Shaping a minibinder against the thioesterase PaaI

The target is acyl-coenzyme A thioesterase PaaI: MSVGEKDKFAKHCGIELIEAGEGRAKAKMEIQPFHFNGVGIVQGGAIFTLADLTFAAASNSHDHVAVAINTNISFIKATKSGTLYAEAKEINPRGRVGSYSVTVTNDEEEVIAVFEGLAYRKF

The starting design is a 94-residue minibinder: SEFDEEGFSLEEHAREFNRAAGQPPPEINYEPVADLANELIERLFRRAEEGEGALRAFYERALSLLEPGSIAARILRIAGEDAFEEAERIARAQ

The site is a stretch of the target's strands, including Ile69, Asn70, Val97 and Glu116 to Tyr120, bordered by loop residues such as Ile91 and Arg96. The binder meets it mainly with helices 2 and 4. Each design below makes replacements in the running best, initially the starting design, and is compared with it. All structures and outcomes are unverified predictions from a structural model, not measurements.

1. The binder's Tyr30, in helix 2, hydrogen-bonds to the target's Asn70 and lies across Glu116, Gly117 and Leu118. Should glutamine in place of Tyr30 be a priority when choosing binders to make? Prediction: not particularly; binding is about the same, and the starting design stays. Glutamine gives up Asn70 but hydrogen-bonds to Glu116 and still touches Leu118, which may compensate.

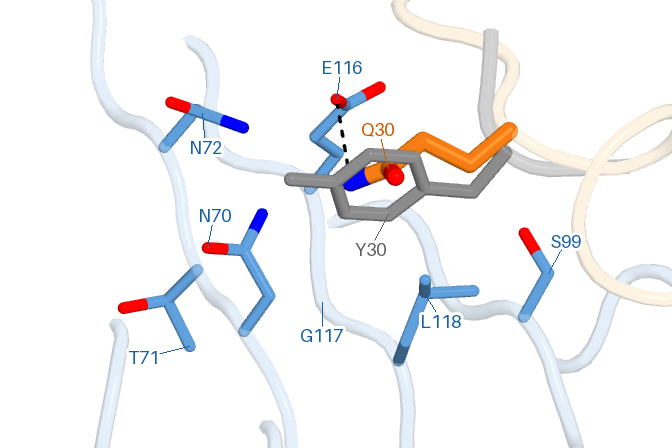
Glutamine (orange) in place of Tyr30 (gray), with target residues in blue, including Asn70, Glu116 and Leu118. Here and below, any dashes link polar atoms that lie close in one sampled model; the text counts only contacts that most of the models share.

2. The binder's Arg74, in helix 4, rests against the target's Ile69 and hydrogen-bonds to its backbone. Is complex formation favored or disfavored by alanine in place of Arg74? Prediction: disfavored, so the replacement is dropped. The model cannot place this binder reliably. A methyl group probably leaves helix 4 without enough reach to the target's strand.

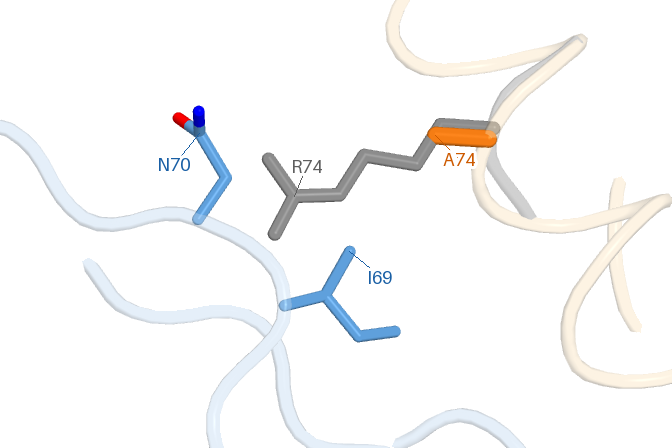
Alanine in place of Arg74, with the target's Ile69 and Asn70.

3. The binder's Ala37 and Phe45, in helix 2, touch the target's Val97 and Arg96 respectively, while Ala79 in helix 4 touches Tyr120. Is it true that valine in place of Ala37, tyrosine in place of Phe45 and phenylalanine in place of Ala79 would together impair recognition? Prediction: true, and the set is rejected. No dependable binding arrangement emerges. Each replacement adds bulk at an existing contact, so crowding is plausible, though none can be blamed individually.

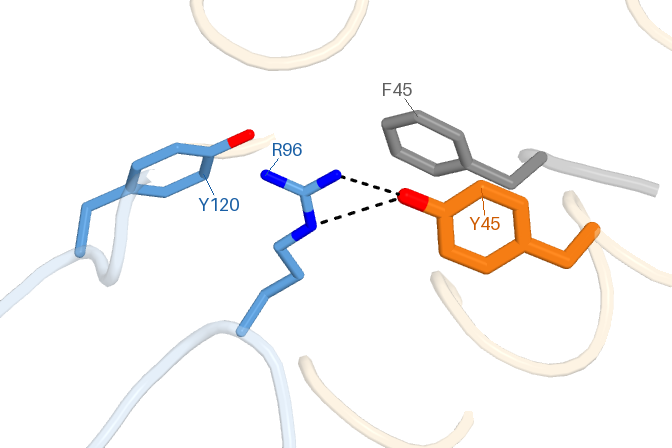
Tyrosine in place of Phe45, with the target's Arg96 and Tyr120.

4. The binder's Glu27 sits in the loop before helix 2 and has no lasting contact with the target. Does leucine in place of Glu27 strengthen binding? Prediction: yes, and this becomes the running best. Leucine brushes the target's Asn70, Asn72 and Leu118, and the binder's Tyr30 now reaches Asn72. A closer fit at this edge may help, but such faint contacts are a weak explanation.

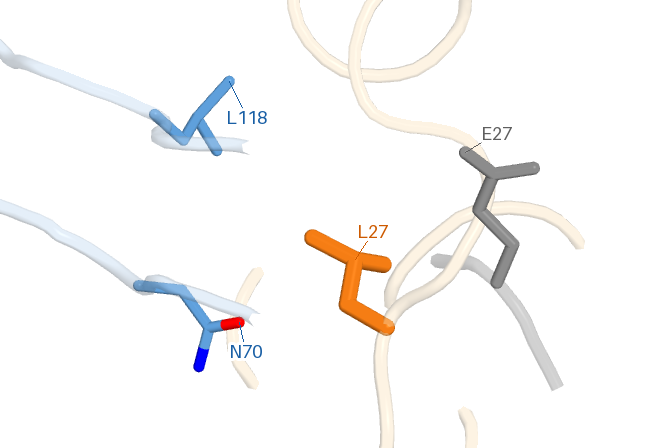
Leucine in place of Glu27, with the old binder overlaid on the new pose and the target's Asn70 and Leu118.

5. The binder's Pro26, in the same loop, also stays clear of the target. What does serine in place of Pro26 do to binding? Prediction: it leaves binding essentially unchanged and is not kept. Serine finds no partner, and the binder's Tyr30 loses the target's Asn72 at no evident cost. Proline's rigidity seems unnecessary here.

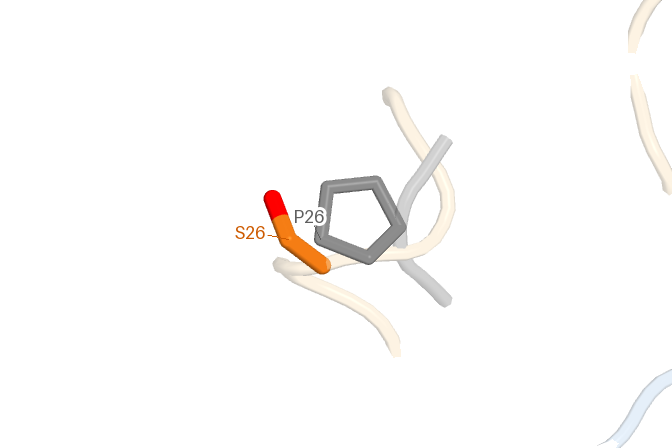
Serine in place of Pro26, with no target residue close enough to draw.

6. The binder's Tyr30 spans the target's Asn70 to Asn72 and Glu116 to Leu118. Its neighbor Glu31 touches the target's Ile91, and Ile71 in helix 4 grazes Ile69 and Asn70. With leucine in place of Tyr30, lysine in place of Glu31 and aspartate in place of Ile71, do we lose affinity? Prediction: no, affinity holds, and the running best stands. Leucine covers Glu116 to Leu118 without tyrosine's hydrogen bonds, lysine keeps Ile91, and aspartate disengages. The binder shifts, and new contacts from its Ile75 and Ile78 may offset those lost by Ala34 and Asp35.

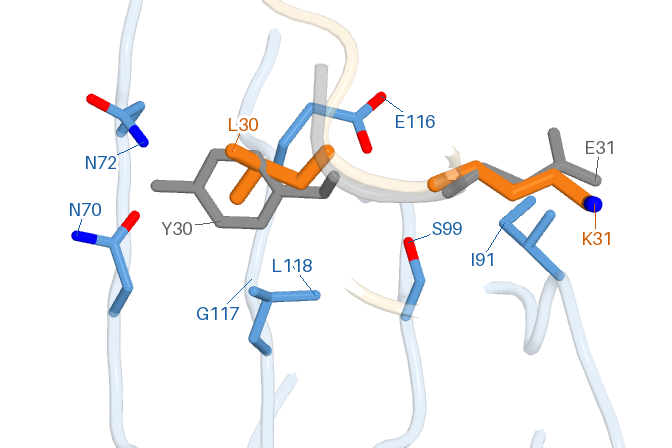
Leucine in place of Tyr30 and lysine in place of Glu31, with target residues including Asn70, Ile91 and Leu118.

7. The binder's Leu27 lightly touches the target's Asn70, Asn72 and Leu118. Does isoleucine in place of Leu27 deserve priority? Prediction: no, binding falls, so leucine stays. Isoleucine only skims Asn72, which the binder's Tyr30 no longer reaches. Branching next to the backbone may suit this loop poorly, though the contacts alone do not settle it.

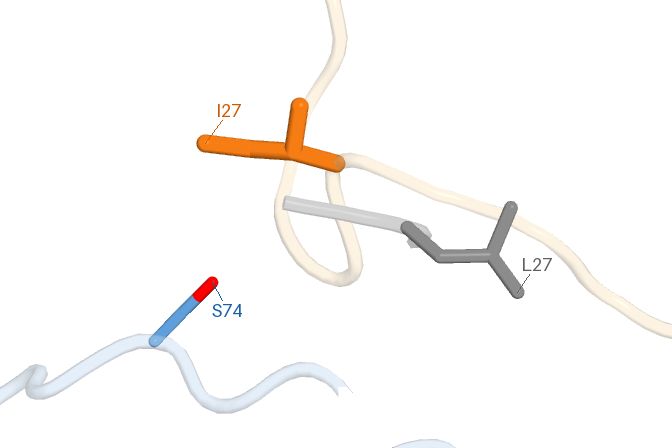
Isoleucine in place of Leu27, with the old binder overlaid on the new pose and the target's Ser74.

8. Would aspartate in place of the binder's Leu27, with its light hold on the target's Asn70, Asn72 and Leu118, favor or disfavor complex formation? Prediction: neither, and the running best is unchanged. Aspartate makes no persistent contact, and the binder's Tyr30 again loses Asn72. Those contacts therefore explain neither leucine's advantage over glutamate nor isoleucine's decline, and a hydrophobic residue seems optional here.

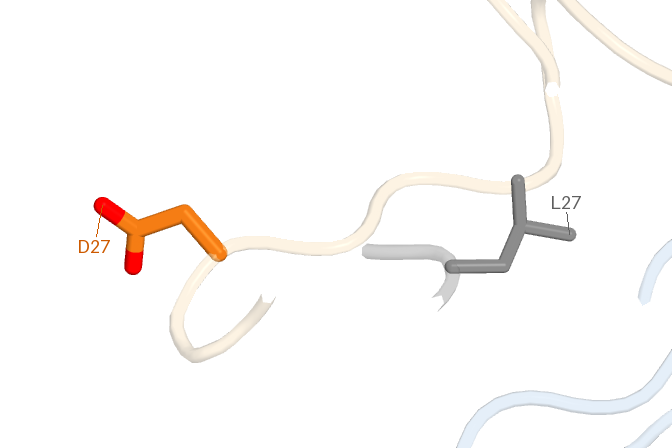
Aspartate in place of Leu27, with the old binder overlaid on the new pose and no target residue near enough to draw.

9. The binder's Ile78, in helix 4, leans on the target's Tyr120. Is it true that valine in place of Ile78 would impair recognition? Prediction: true, so valine is discarded. It still meets Tyr120, while the binder's Val33 gains Leu118 and Tyr30 loses Asn72. One carbon shorter, valine probably covers the aromatic ring less well.

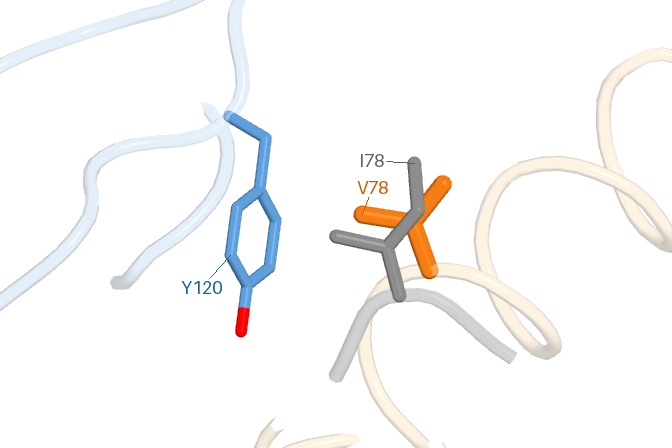
Valine in place of Ile78, with the target's Tyr120.

10. The binder's Pro26 is free of the target, Leu27 grazes Asn70, Asn72 and Leu118, and Ile78 contacts Tyr120. Do serine in place of Pro26, glutamine in place of Leu27 and leucine in place of Ile78 strengthen binding? Prediction: yes, by a large margin, and all three enter the running best. Neither new loop residue holds the target, but the backbone of the binder's Pro25 now hydrogen-bonds to Asn72, which Tyr30 releases. Leucine keeps Tyr120. A resettled loop or a better fit against that ring could be responsible; serine alone was neutral, and the others are untested singly.

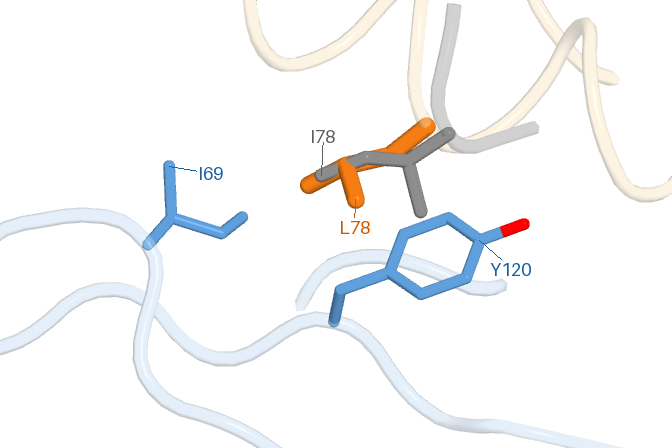
Leucine in place of Ile78, with the target's Ile69 and Tyr120.

11. The binder's Tyr30 now hydrogen-bonds to the target's Asn70 and covers Thr71 and Glu116 to Leu118. What does arginine in place of Tyr30 do to binding? Prediction: it makes little difference, and tyrosine stays. Arginine retains the Asn70 bond and the cover over Glu116 to Leu118, so a long chain with a polar tip can apparently stand in for the ring. The binder's Pro25 loses its Asn72 bond, while Arg74 gains one to the backbone of the target's Ala68.

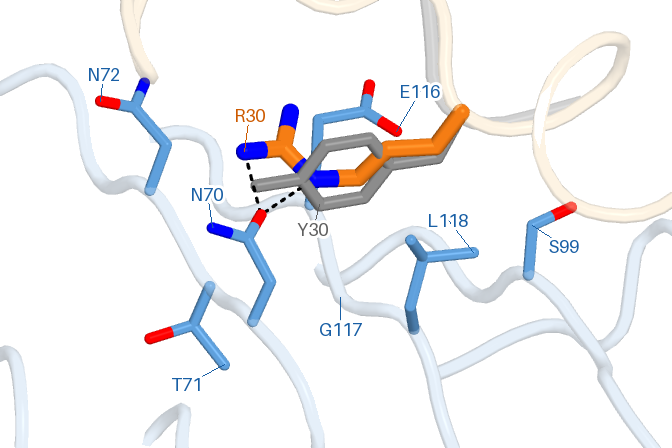
Arginine in place of Tyr30, with target residues including Asn70, Glu116 and Leu118.

12. The binder's Glu31 touches the target's Ile91, while its loop residues Glu6 and Glu67 lie off the interface. With proline in place of Glu6, arginine in place of Glu31 and proline in place of Glu67, do we lose affinity? Prediction: yes, affinity falls, and none is kept. Arginine still touches Ile91, the prolines engage nothing on the target, and the binder's Arg74 gains a backbone bond to Ala68. These contacts do not account for the decline.

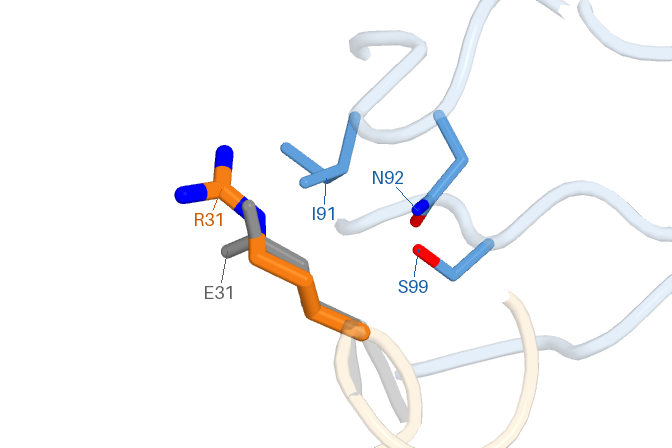
Arginine in place of Glu31, with the target's Ile91, Asn92 and Ser99.

13. Early in helix 2, the binder's Tyr30 bridges the target's Asn70 and Glu116 to Leu118, Glu31 meets Ile91, and Pro32 has no partner. Should we prioritize arginine in place of Tyr30, arginine in place of Glu31 and glutamate in place of Pro32? Prediction: there is no particular reason to; binding stays level, and the running best remains. Arg30 keeps the Asn70 bond and forms a salt bridge with Glu116, Arg31 keeps Ile91, and Glu32 stays unengaged. Gains may be cancelled by lost contacts with the target's Asn72 and Asn92.

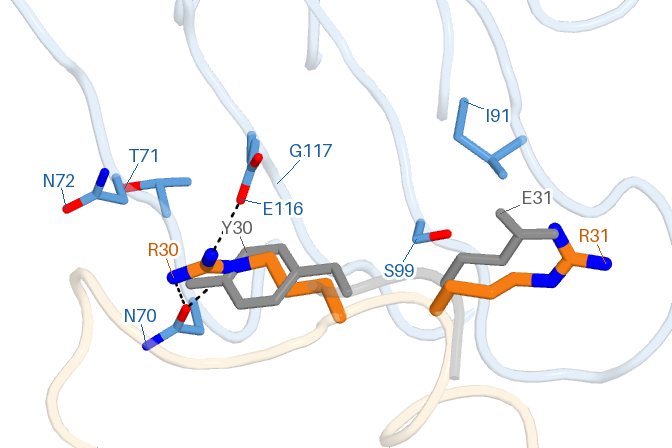
Arginines in place of Tyr30 and Glu31, with target residues including Asn70, Ile91 and Glu116.

14. Is complex formation favored or disfavored by arginine alone in place of the binder's Glu31, which lies against the target's Ile91? Prediction: disfavored, so glutamate stays. Arginine touches both Ile91 and Asn92, but the binder's Asn38 loses its bond to the backbone of the target's Arg94. The longer, positive side chain may unsettle the grip on that loop. Any penalty depends on context, since design 13 carries arginine here without a predicted loss.

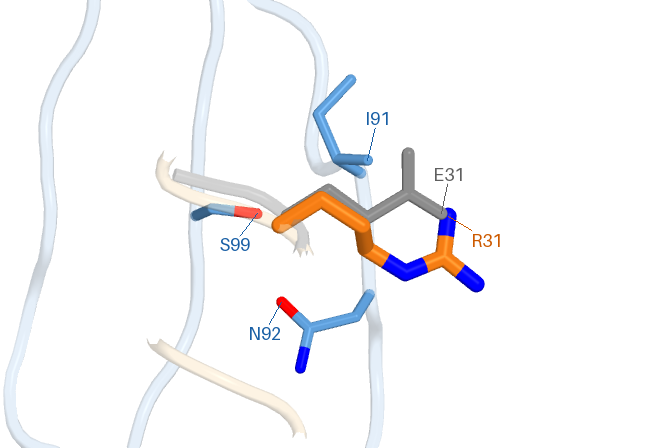
Arginine alone in place of Glu31, with the target's Ile91, Asn92 and Ser99.

15. The binder's His13, in helix 1, is off the interface, while Tyr30 bonds to the target's Asn70 and Arg74 to the Ile69 backbone. Is it true that asparagine in place of His13, arginine in place of Tyr30 and histidine in place of Arg74 would impair recognition? Prediction: not true; recognition stays steady, as does the running best. Asn13 stays away from the target, His74 only brushes Ile69, and Pro25 loses its Asn72 bond. Arg30 bonds to Asn70 and pairs with Glu116, perhaps compensating. Arginine at binder position 74 is apparently not indispensable in this combination.

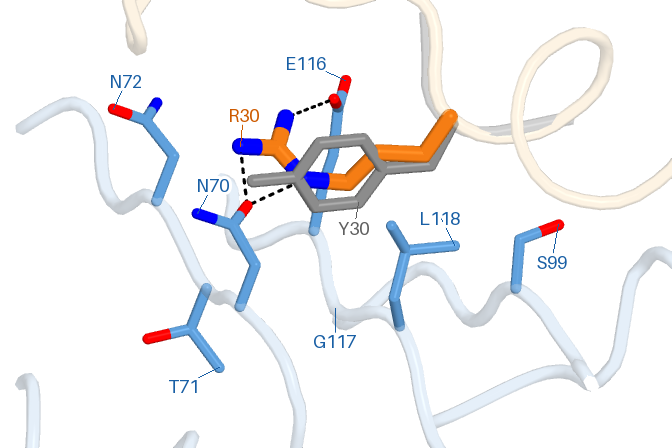
Arginine in place of Tyr30, with target residues including Asn70, Thr71 and Glu116.

16. Does alanine in place of the binder's Tyr30, whose ring stretches over the target's Asn70, Thr71 and Glu116 to Leu118, strengthen binding? Prediction: no, binding gets much weaker, and alanine is rejected. It keeps only a touch on Leu118 and a backbone hydrogen bond to Glu116, and the binder's Pro25 loses its Asn72 bond. Since glutamine, leucine and arginine appear in tolerated designs, the likely problem is too little side chain to cover this surface.

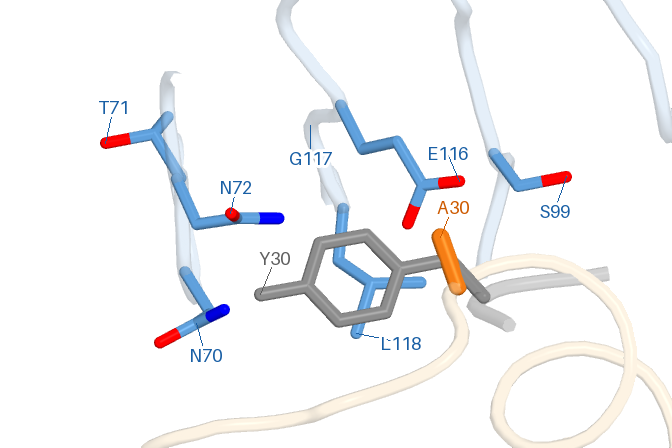
Alanine in place of Tyr30, with target residues including Asn70, Glu116 and Leu118.

17. In helix 4, the binder's Ile71 touches the target's Asn70, Ile75 touches Ile69, and Arg74 bonds to the Ile69 backbone. What do asparagine in place of Ile71, tryptophan in place of Arg74 and methionine in place of Ile75 do to binding? Prediction: they impair it severely and are dropped. All three touch Ile69, asparagine keeps Asn70, and methionine reaches Val97 and Leu118, but the backbone bond disappears. Design 15 tolerates losing that bond, so a poor fit of the new side chains may contribute, with no single culprit identifiable.

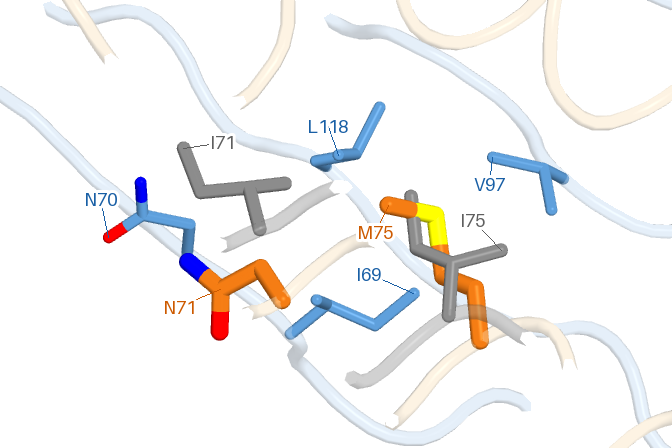
Methionine in place of Ile75 and asparagine in place of Ile71, with the target's Ile69, Asn70, Val97 and Leu118.

18. The binder's Asn29, just before helix 2, grazes the target's Glu116. With lysine in place of Asn29, do we lose affinity? Prediction: no, affinity is kept, and the running best stands. Despite their opposite charges, lysine forms no stable pair with Glu116, perhaps remaining in solvent. The binder's Pro25 again loses its Asn72 bond without apparent cost.

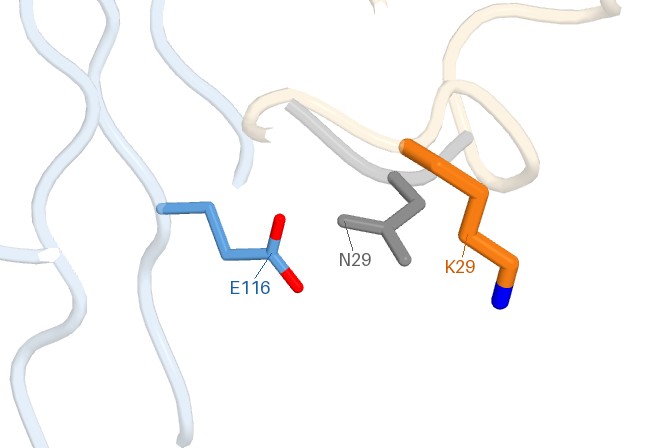
Lysine in place of Asn29, with the target's Glu116.

Design 10 is the best overall, with a confidently modelled interface and far better predicted binding than the start. It has serine in place of Pro26, glutamine in place of Glu27 and leucine in place of Ile78.

Its sequence is: SEFDEEGFSLEEHAREFNRAAGQPPSQINYEPVADLANELIERLFRRAEEGEGALRAFYERALSLLEPGSIAARILRLAGEDAFEEAERIARAQ

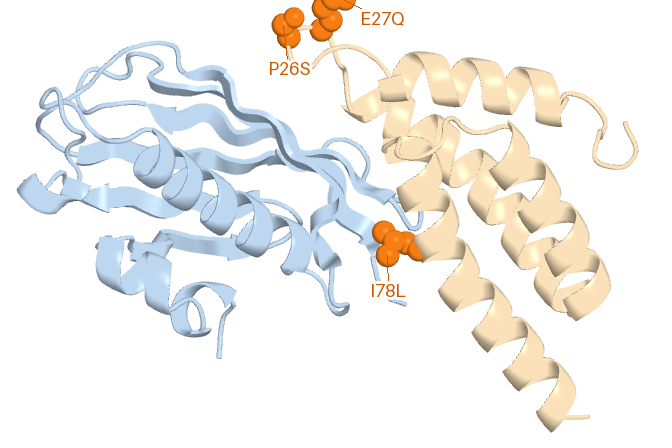
The final complex, with the target pale blue, the binder pale orange and side chains that differ from the start as orange spheres.

What does PaaI want from a binder? The predictions favor a substantial side chain at binder position 30, covering the target's Glu116 to Leu118; tyrosine serves, and arginine does about as well. At binder position 78 they favor a larger aliphatic residue against the target's Tyr120, with leucine in the best design. At position 74 they support keeping arginine, which reaches the target's Ile69 backbone.

The modelled interface also relies on positions never varied alone. The binder's Asn38 hydrogen-bonds to the target's backbone at Arg94, Arg96 and Val97, Asp35 bonds to Asn92, and Asp82 pairs with Arg96 and Lys122 while bonding to Tyr120. Small alanines at binder positions 34, 37 and 79 and the hydrophobic Ile41, Phe45, Ile71 and Ile75 fill in around them. The binder's loop positions 26, 27 and 29 accept polar residues.

The predictions argue against alanine at binder positions 30 or 74, valine at 78, isoleucine at 27 and arginine alone at 31. They also disfavor enlarging positions 37, 45 and 79 together, or combining asparagine, tryptophan and methionine at 71, 74 and 75.